Designing a nanobody against a HicB family antitoxin

Our target is a HicB family antitoxin from Cytophagales, part of a type II toxin-antitoxin system. The sequence we use may cover only one domain.

Here is the target: MEKPRLYKIIITRDPDEGFYVAEIPTLSPCITYGETLSEALKMAKEAIEGVIESRLENGYPIPDDNEMLQQQQTQFETIITIDRNSADYHSIAV

And here is our starting nanobody: DVQLQASGGGSVQAGGSLRLSCVASQNPYTLKLAGWYRQVPGSQRERVALIDFARPKDAGSVEGRFTISRDNAKNSIYLQMNNLKPEDSAVYYCRAISGNGYWGQGTQVTVSS

Modelled complex:
């Protein structure tokens, strides 16, 4: 009986490239990017799987965020840029 | 803070080759997502190549003449530049992409006709 491993993913929009950087602190170094938020999350899953595989091959422990996430309310924070040159769209009130 | 040191620039004749190196000195994990960029005076920096450990096939750039690579044991990335042309003359920068990103000092590449 295996419990799933949960991981916190931090998404940051890179100010120079404009793409989305996904970092997984508990598996550091575990980092990738995507041109969209959806792609960044897909790539993060693949990056996590690769780090886990590498740690298994080398006999290293595989930490996870299960205890932290079971004990704390989970929130997702992100920043979405609305391009004003997509012109006919209204601003989002903050 | 991560410090990045880029080297390997210089002057070459057109058709020549150079290999740029970038080493991260303070955090051995820094270059998992990283790239090379170049800038001529008066222009914005442009991406030359990007390397992402999660994507083992790295994009070639600049008409297939430049190849980015990584040596994890040395915490370094490289840019192999072949068949150089005068329009490749620029200051080349390496960058580690983590949150806000970290930039190395540039190394000058000058290609003469």
């Amino acid at each position: 009986m295996e419990k799933p491993r949960l991981y916190k993913i931090i998404i940051t929009r890179d100010p120079d490239e404009g793409f989305y950087v996904a970092e997984i602190p508990t598996l550091s170094p575990c980092i990738t990017y995507g041109e969209t938020l959806s792609e960044a999350l897909k790539m993060a899953k693949e990056a996590i799987e690769g780090v886990i595989e590498s740690r298994l091959e080398n006999g290293y422990p595989i930490p996870d965020d299960n205890e932290m996430l079971q004990q704390q309310q989970t929130q997702f924070e992100t920043i979405i840029t609305i391009d004003r040159n997509s012109a006919d769209y209204h601003s989002i009130a903050v | 803070d991560v410090q990045l040191q880029a080297s390997g620039g210089g002057s070459v004749q057109a058709g020549g080759s150079l290999r740029l190196s970038c080493v991260a000195s303070q955090n051995p994990y820094t270059l998992k997502l990283a790239g090379w960029y170049r800038q001529v005076p008066g222009s914005q920096r442009e991406r030359v190549a990007l390397i992402d450990f999660a994507r083992p096939k790295d994009a070639g750039s600049v008409e297939g003449r430049f190849t980015i690579s990584r040596d994890n044991a040395k915490n370094s990335i490289y840019l192999q530049m072949n068949n150089l042309k005068p329009e490749d003359s620029a200051v080349y920068y390496c960058r580690a992409i983590s949150g806000n990103g970290y930039w190395g000092q540039g190394t000058q590449v000058t290609v003469s006709s």

The site spans strands, loops and a neighboring helix. On the target's strands, Phe19, Val21, Ile31 and Tyr33 form a hydrophobic patch, with Pro29 nearby and the acidic Asp14, Asp16, Glu17 and Glu39 around it. We number each chain sequentially, without an antibody numbering scheme. Every structure and binding outcome we discuss is computed rather than measured.

1. We begin with Lys57→Arg, in CDR2, and the predicted affinity improves greatly. The lysine has no steady contact with the target. The arginine hydrogen-bonds to the target's Thr32 and Tyr33 backbone, lies against Tyr33 and Met43, and forms a salt bridge with Glu39. Its broad guanidinium group can serve several partners at once, which probably explains the gain. The pose also shifts: the binder's Arg55 gives up its hydrogen bonds to the target's Tyr33, while the binder's Arg47 reaches the target's Phe19 and Glu35. This mutant becomes the running best.

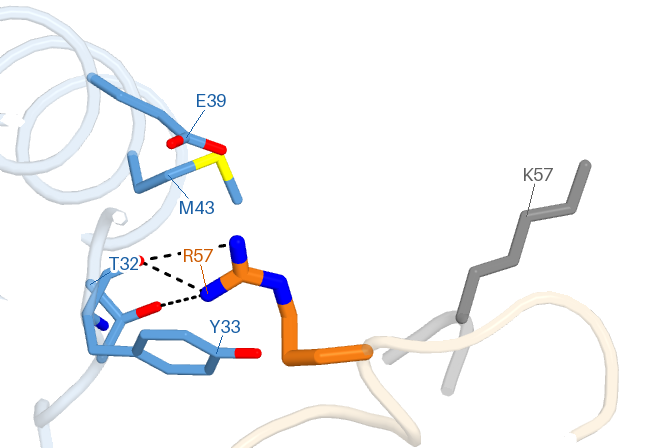
Lys57→Arg beside the target's Thr32, Tyr33, Glu39 and Met43, with the old binder laid onto the new pose, the old side chain gray, the new one orange and target residues blue. These views use one predicted model apiece and draw its polar contacts as dashes; only those that persist from model to model count as bonds in the text.

2. Predicted affinity after Leu50→Gly + Phe53→Tyr, both in CDR2, stands far below that of the running best. Leu50 covers the target's Phe19 and Tyr33, whereas glycine only grazes Tyr33. Tyr53 keeps most of the phenylalanine's contacts and adds hydrogen bonds to the target's backbone at Ala47 and Val51. Uncovering the aromatic patch is a plausible cause, though we cannot separate the two substitutions.

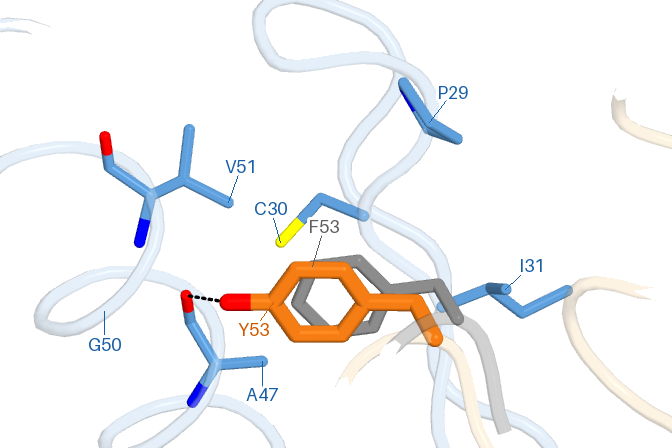
Phe53→Tyr among the target's Pro29, Cys30, Ile31, Ala47 and Val51.

3. Next we build Leu33→Phe, in CDR1, from the running best, and it is predicted to be much the weaker binder. The leucine nestles against the target's Val21, Ile31 and Tyr33. With phenylalanine, no reliable pose emerges, so we can only infer that this spot is particular about side-chain shape.

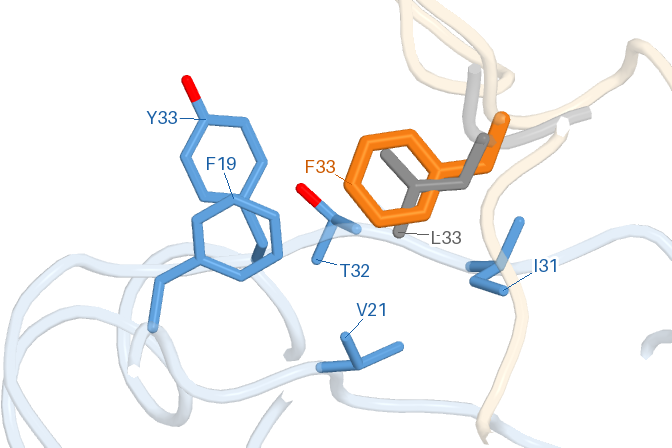
Leu33→Phe near the target's Val21, Ile31 and Tyr33.

4. If we make Arg57→Ser, the running best is expected to remain by far the better binder. Serine makes none of the arginine's contacts, presumably because it is too short to reach. The binder's Phe53 also loses its backbone hydrogen bond with the target's Ile31 and its contact with Pro29 and Cys30, so Arg57 may help seat the whole loop.

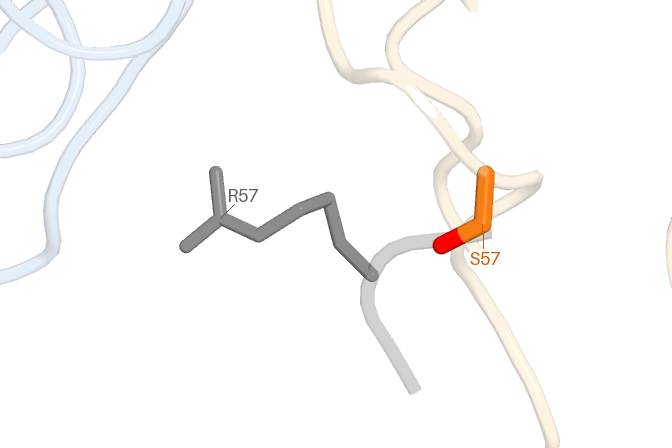
Arg57→Ser, with the old binder laid onto the new pose and no target residue close enough to draw.

5. For Leu50→Trp + Ile97→Phe, the computed affinity declines sharply. These CDR2 and CDR3 residues both rest on the target's Phe19 in the running best, and the mutant cannot be placed with confidence. Two larger rings may crowd that surface, although either alone could be responsible.

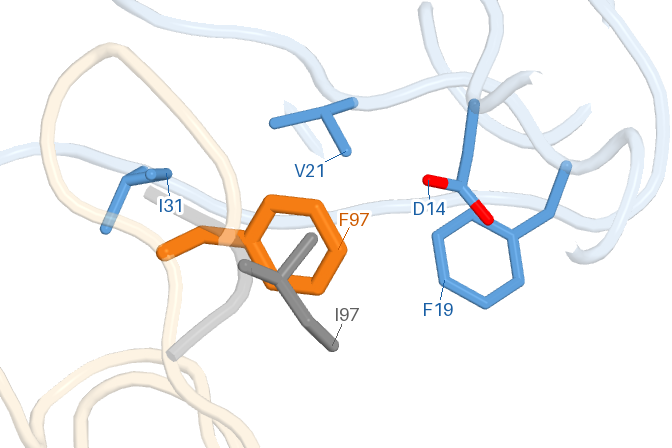
Ile97→Phe near the target's Asp14, Phe19, Val21 and Ile31.

6. With Asp52→Thr + Ile97→Val + Ser98→His, modelled affinity stands well below that of the running best. Thr52 still touches the target's Thr32 but lacks the aspartate's hydrogen bond to it. Val97 keeps the contact with the target's Phe19, and His98 loses the serine's faint touch on Ile31. The binder's Phe53 also loses its backbone bond with the target's Ile31. The missing hydrogen bonds are reasonable suspects, but no substitution is isolated here.

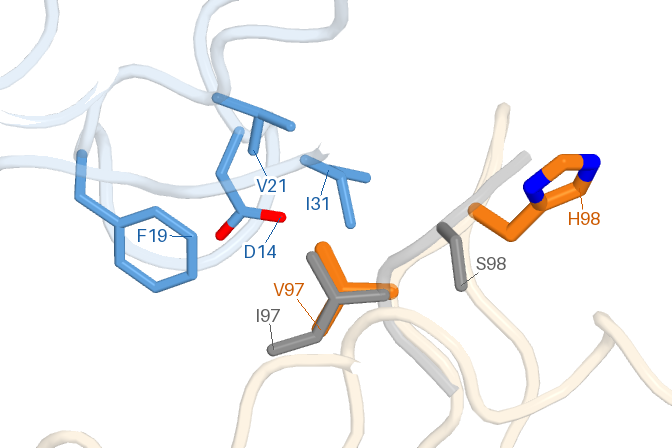
Ile97→Val + Ser98→His near the target's Phe19, Val21 and Ile31.

7. The Phe53→Met mutant is predicted to bind much more weakly than the running best. Phenylalanine contacts the target's Pro29, Cys30, Ile31, Ala47 and Val51, and shares a backbone hydrogen bond with Ile31. Methionine keeps most of that packing but loses Ala47 and the backbone bond. It seems that a hydrophobic side chain is not enough, and how the main chain sits may matter too.

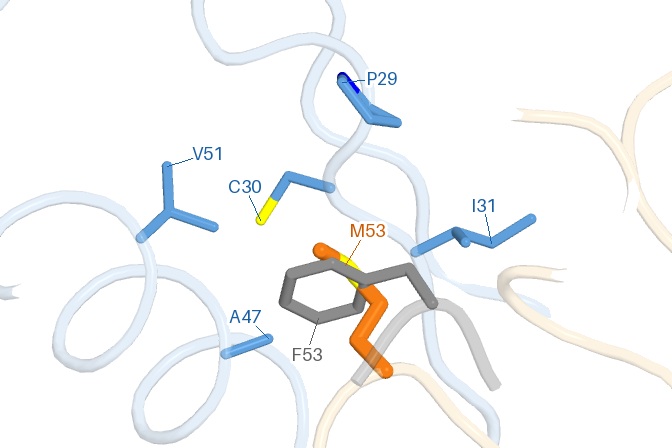
Phe53→Met among the target's Pro29, Cys30, Ile31, Ala47 and Val51.

8. Should we make Tyr29→Glu + Phe53→Leu, the running best is again expected to bind better. Glu29, in CDR1, touches the target's Pro29 as the tyrosine does. Leu53 keeps only the target's Cys30, and the backbone bond to Ile31 is gone. That echoes the methionine, though the glutamate may contribute as well.

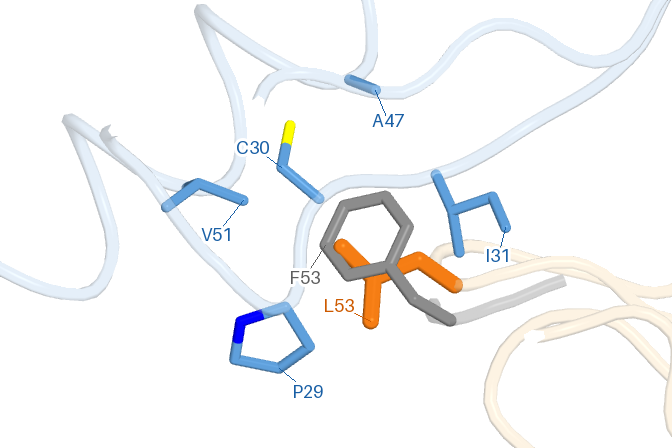
Phe53→Leu among the target's Pro29, Cys30, Ile31, Ala47 and Val51.

9. For Arg57→Lys + Arg95→Tyr, the predicted affinity falls steeply. In the running best, Arg57 pairs with the target's Glu39, and Arg95, in CDR3, pairs with its Asp14 and Asp16. The mutant yields no trustworthy pose. Lysine already failed to engage at position 57, and tyrosine has no positive charge to offer the aspartates, so both may hurt.

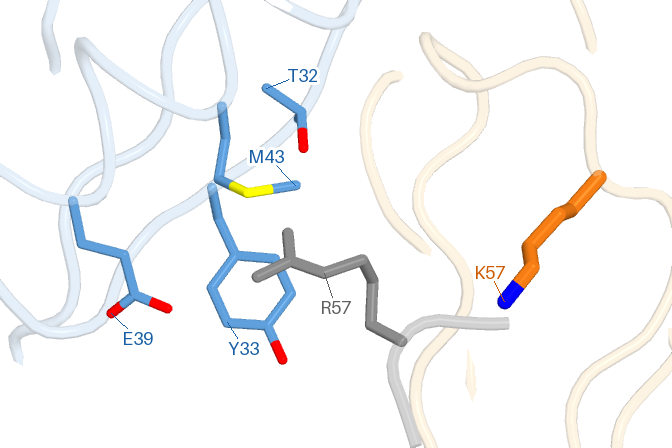
Arg57→Lys near the target's Thr32, Tyr33, Glu39 and Met43, with the mutant laid onto the earlier design's pose.

10. Computed affinity after Phe53→Thr + Ala54→Val + Ser98→Asn stands above that of the running best. Thr53 gives up much of the ring's packing but keeps the target's Cys30 and the backbone bond with Ile31, and adds another hydrogen bond to that backbone. Val54 reaches the target's helix at Ala47 and Gly50, where alanine has no steady contact. Asn98, like serine, only brushes the target's Ile31. Polar pairing with the strand and packing against the helix may together replace the ring, but we cannot divide the credit. We carry all three forward.

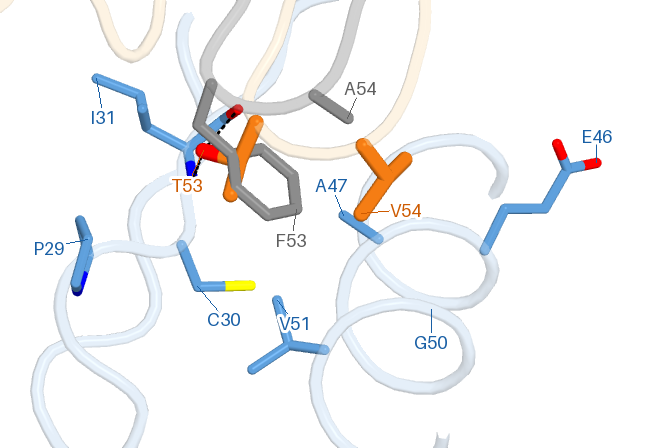
Phe53→Thr + Ala54→Val beside the target's Cys30, Ile31, Ala47 and Gly50.

11. From this running best we build Tyr29→Arg + Leu33→His + Leu50→Arg, and it is predicted to be a far weaker binder. The original side chains cover the target's Pro29 and its hydrophobic strand patch, and the mutant finds no dependable pose. Polar and charged groups are probably costly to bury there, even on an acidic target.

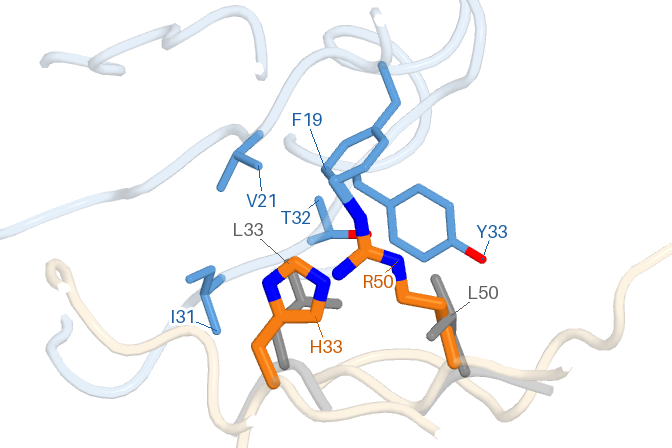
Leu33→His + Leu50→Arg near the target's Phe19, Val21, Ile31 and Tyr33.

12. If we make only Leu33→Ile, the running best is expected to stay far ahead. Isoleucine keeps the target's Val21, Ile31 and Tyr33 and adds Thr32, so its own contacts do not explain the drop. However, the binder's Tyr29 and Lys32 both leave the target's Pro29. Branching closer to the backbone may displace CDR1, which fits the sensitivity to shape we suspected with phenylalanine.

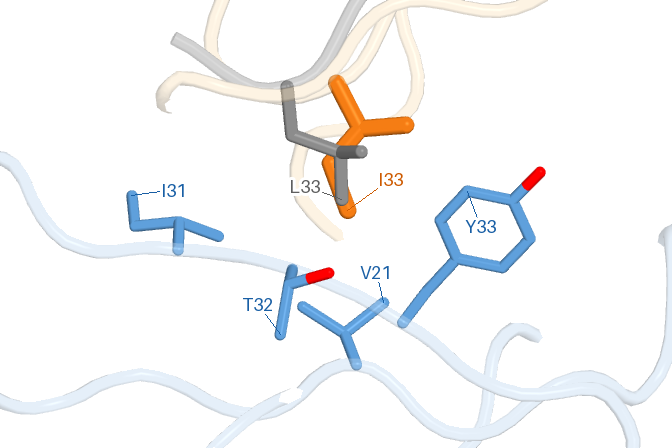
Leu33→Ile against the target's Val21, Ile31, Thr32 and Tyr33.

13. For Lys32→Ala + Gly101→Thr, the modelled affinity improves. In CDR1, the lysine leans on the target's Pro29, whereas alanine meets Ile31. In CDR3, Thr101 just grazes the target's Asp16, where glycine has no steady contact. The binder's Ile97 and Asn98 now settle against the target's Val21 and Ile31, respectively, and the binder's Gly99 makes a backbone hydrogen bond to the target's Glu23. A closer CDR3 fit may be the benefit, whichever substitution causes it. Both join the running best.

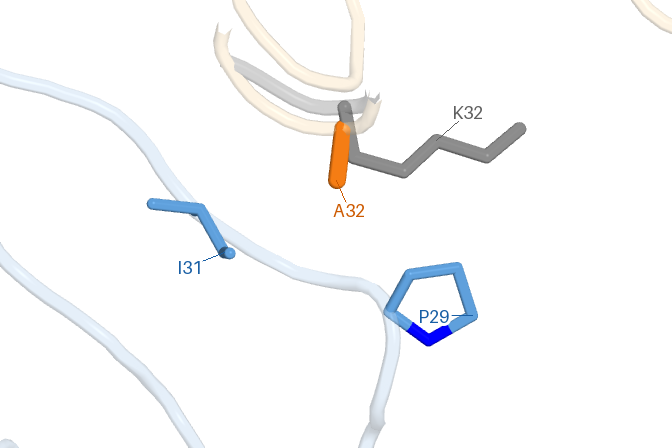
Lys32→Ala beside the target's Pro29 and Ile31.

14. Predicted affinity after Asp52→Leu stands far below that of the running best. Leucine touches the target's Thr32 and Tyr33 but cannot make the aspartate's hydrogen bond to Thr32. The binder's Ala32 and Thr53 also lose packing against the target. Threonine at position 52 lacked the same bond, so we infer that this polar link is worth more than added hydrophobic contact.

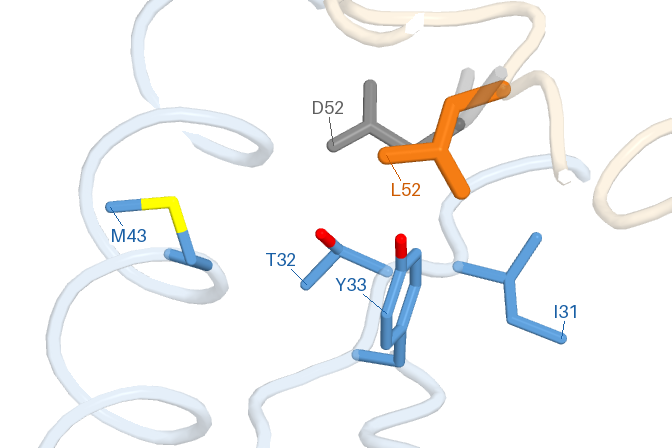
Asp52→Leu beside the target's Ile31, Thr32, Tyr33 and Met43.

15. The Ala32→Asn + Arg57→Asp + Arg95→Ser mutant is computed to be much the weaker binder. Asn32 touches the target's Pro29 in place of Ile31, and neither Asp57 nor Ser95 holds a steady contact. The salt bridges to the target's Glu39, Asp14 and Asp16 disappear, and the new aspartate may be repelled by this acidic surface.

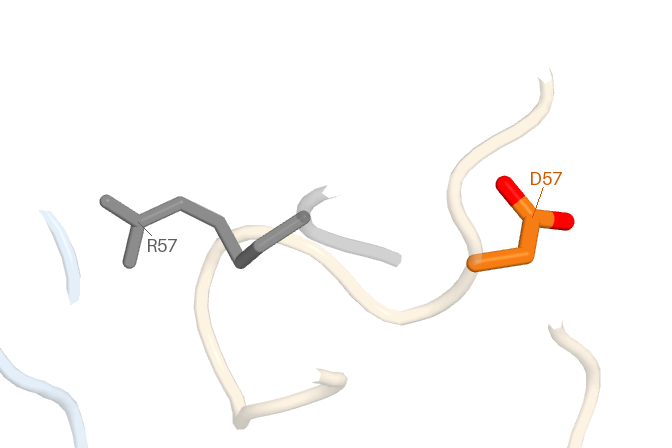
Arg57→Asp, with the old binder laid onto the new pose and no target residue near enough to show.

16. If we make Arg57→Gly + Arg95→Met, the running best is predicted to keep a wide lead. Neither replacement engages the target steadily, and the same salt bridges vanish. This time we add no negative charge, which suggests that losing the arginines is damaging enough.

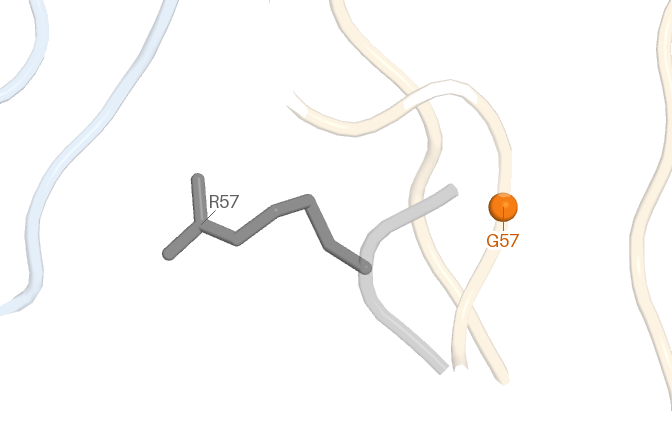
Arg57→Gly, with the old binder laid onto the new pose and no target residue within drawing range.

17. For Leu50→Glu + Arg57→Ser + Thr101→Asp, the expected affinity declines heavily. Glu50 still lies against the target's Phe19 and Tyr33, but brings a charge to that hydrophobic surface. Ser57 loses the arginine's network, and Asp101 sits close to the like charges of the target's Asp14 and Asp16. Serine at 57 was costly by itself earlier, so we cannot tell how much the acids add.

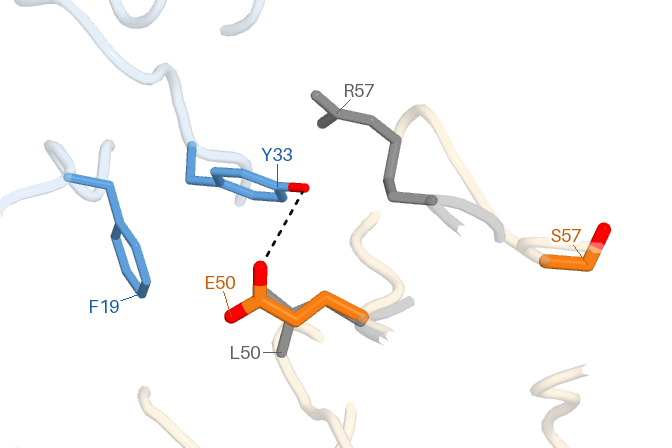
Arg57→Ser + Leu50→Glu with the target's Phe19 and Tyr33, the old binder laid onto the new pose.

18. Modelled affinity after Tyr29→Leu + Arg57→Lys stands below that of the running best. Leu29 preserves the contact with the target's Pro29, while Lys57 holds none of the arginine's contacts. Read alongside our first mutant, this suggests that position 57 needs arginine's shape and hydrogen bonding as well as its charge.

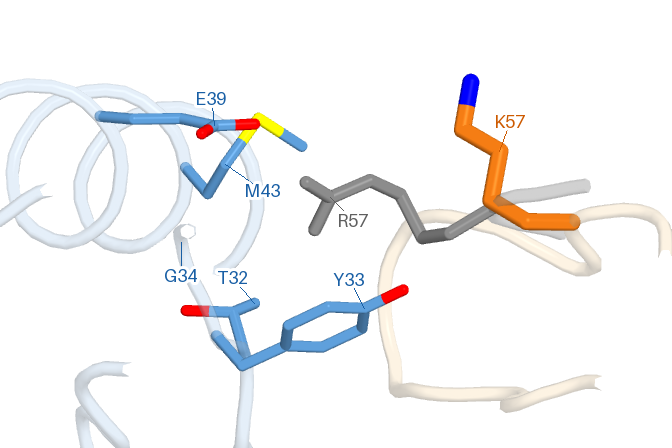
Arg57→Lys near the target's Thr32, Tyr33, Glu39 and Met43.

Our best design overall is therefore mutant 13, carrying Lys32→Ala + Phe53→Thr + Ala54→Val + Lys57→Arg + Ser98→Asn + Gly101→Thr. It is predicted to bind far better than the starting nanobody, and its interface is modelled with confidence.

Here is its sequence: DVQLQASGGGSVQAGGSLRLSCVASQNPYTLALAGWYRQVPGSQRERVALIDTVRPRDAGSVEGRFTISRDNAKNSIYLQMNNLKPEDSAVYYCRAINGNTYWGQGTQVTVSS

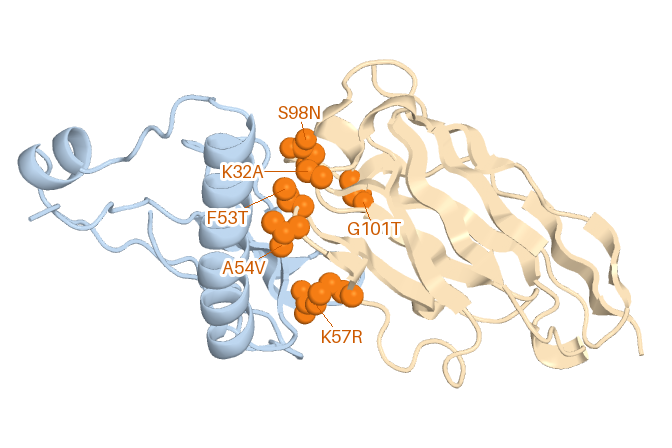
The final complex, with the target pale blue, the binder pale orange and the side chains that differ from the start as orange spheres.

So what does this target want? Most clearly, the predictions favor arginine at binder position 57, reaching the target's Thr32, Tyr33 and Glu39. They also favor keeping the binder's Arg95 opposite the target's Asp14 and Asp16, although we never change it alone. The framework's Tyr37 and Arg47 engage the target's Glu17 but remain untested.

Over the hydrophobic patch, the predictions favor aliphatic side chains of the right shape: leucine specifically at binder position 33 and, on less direct evidence, Leu50 and Ile97. Along the strand, they favor the binder's Asp52 bonded to the target's Thr32, and a residue at 53 that preserves the backbone bond with the target's Ile31. The binder's Thr53, Val54 and Asn98 are supported only as a group, as are Ala32 and Thr101.

Finally, the predictions argue against larger rings or charges over the hydrophobic patch, against acids facing the target's acidic rim, and against trading a well-placed hydrogen bond for extra packing.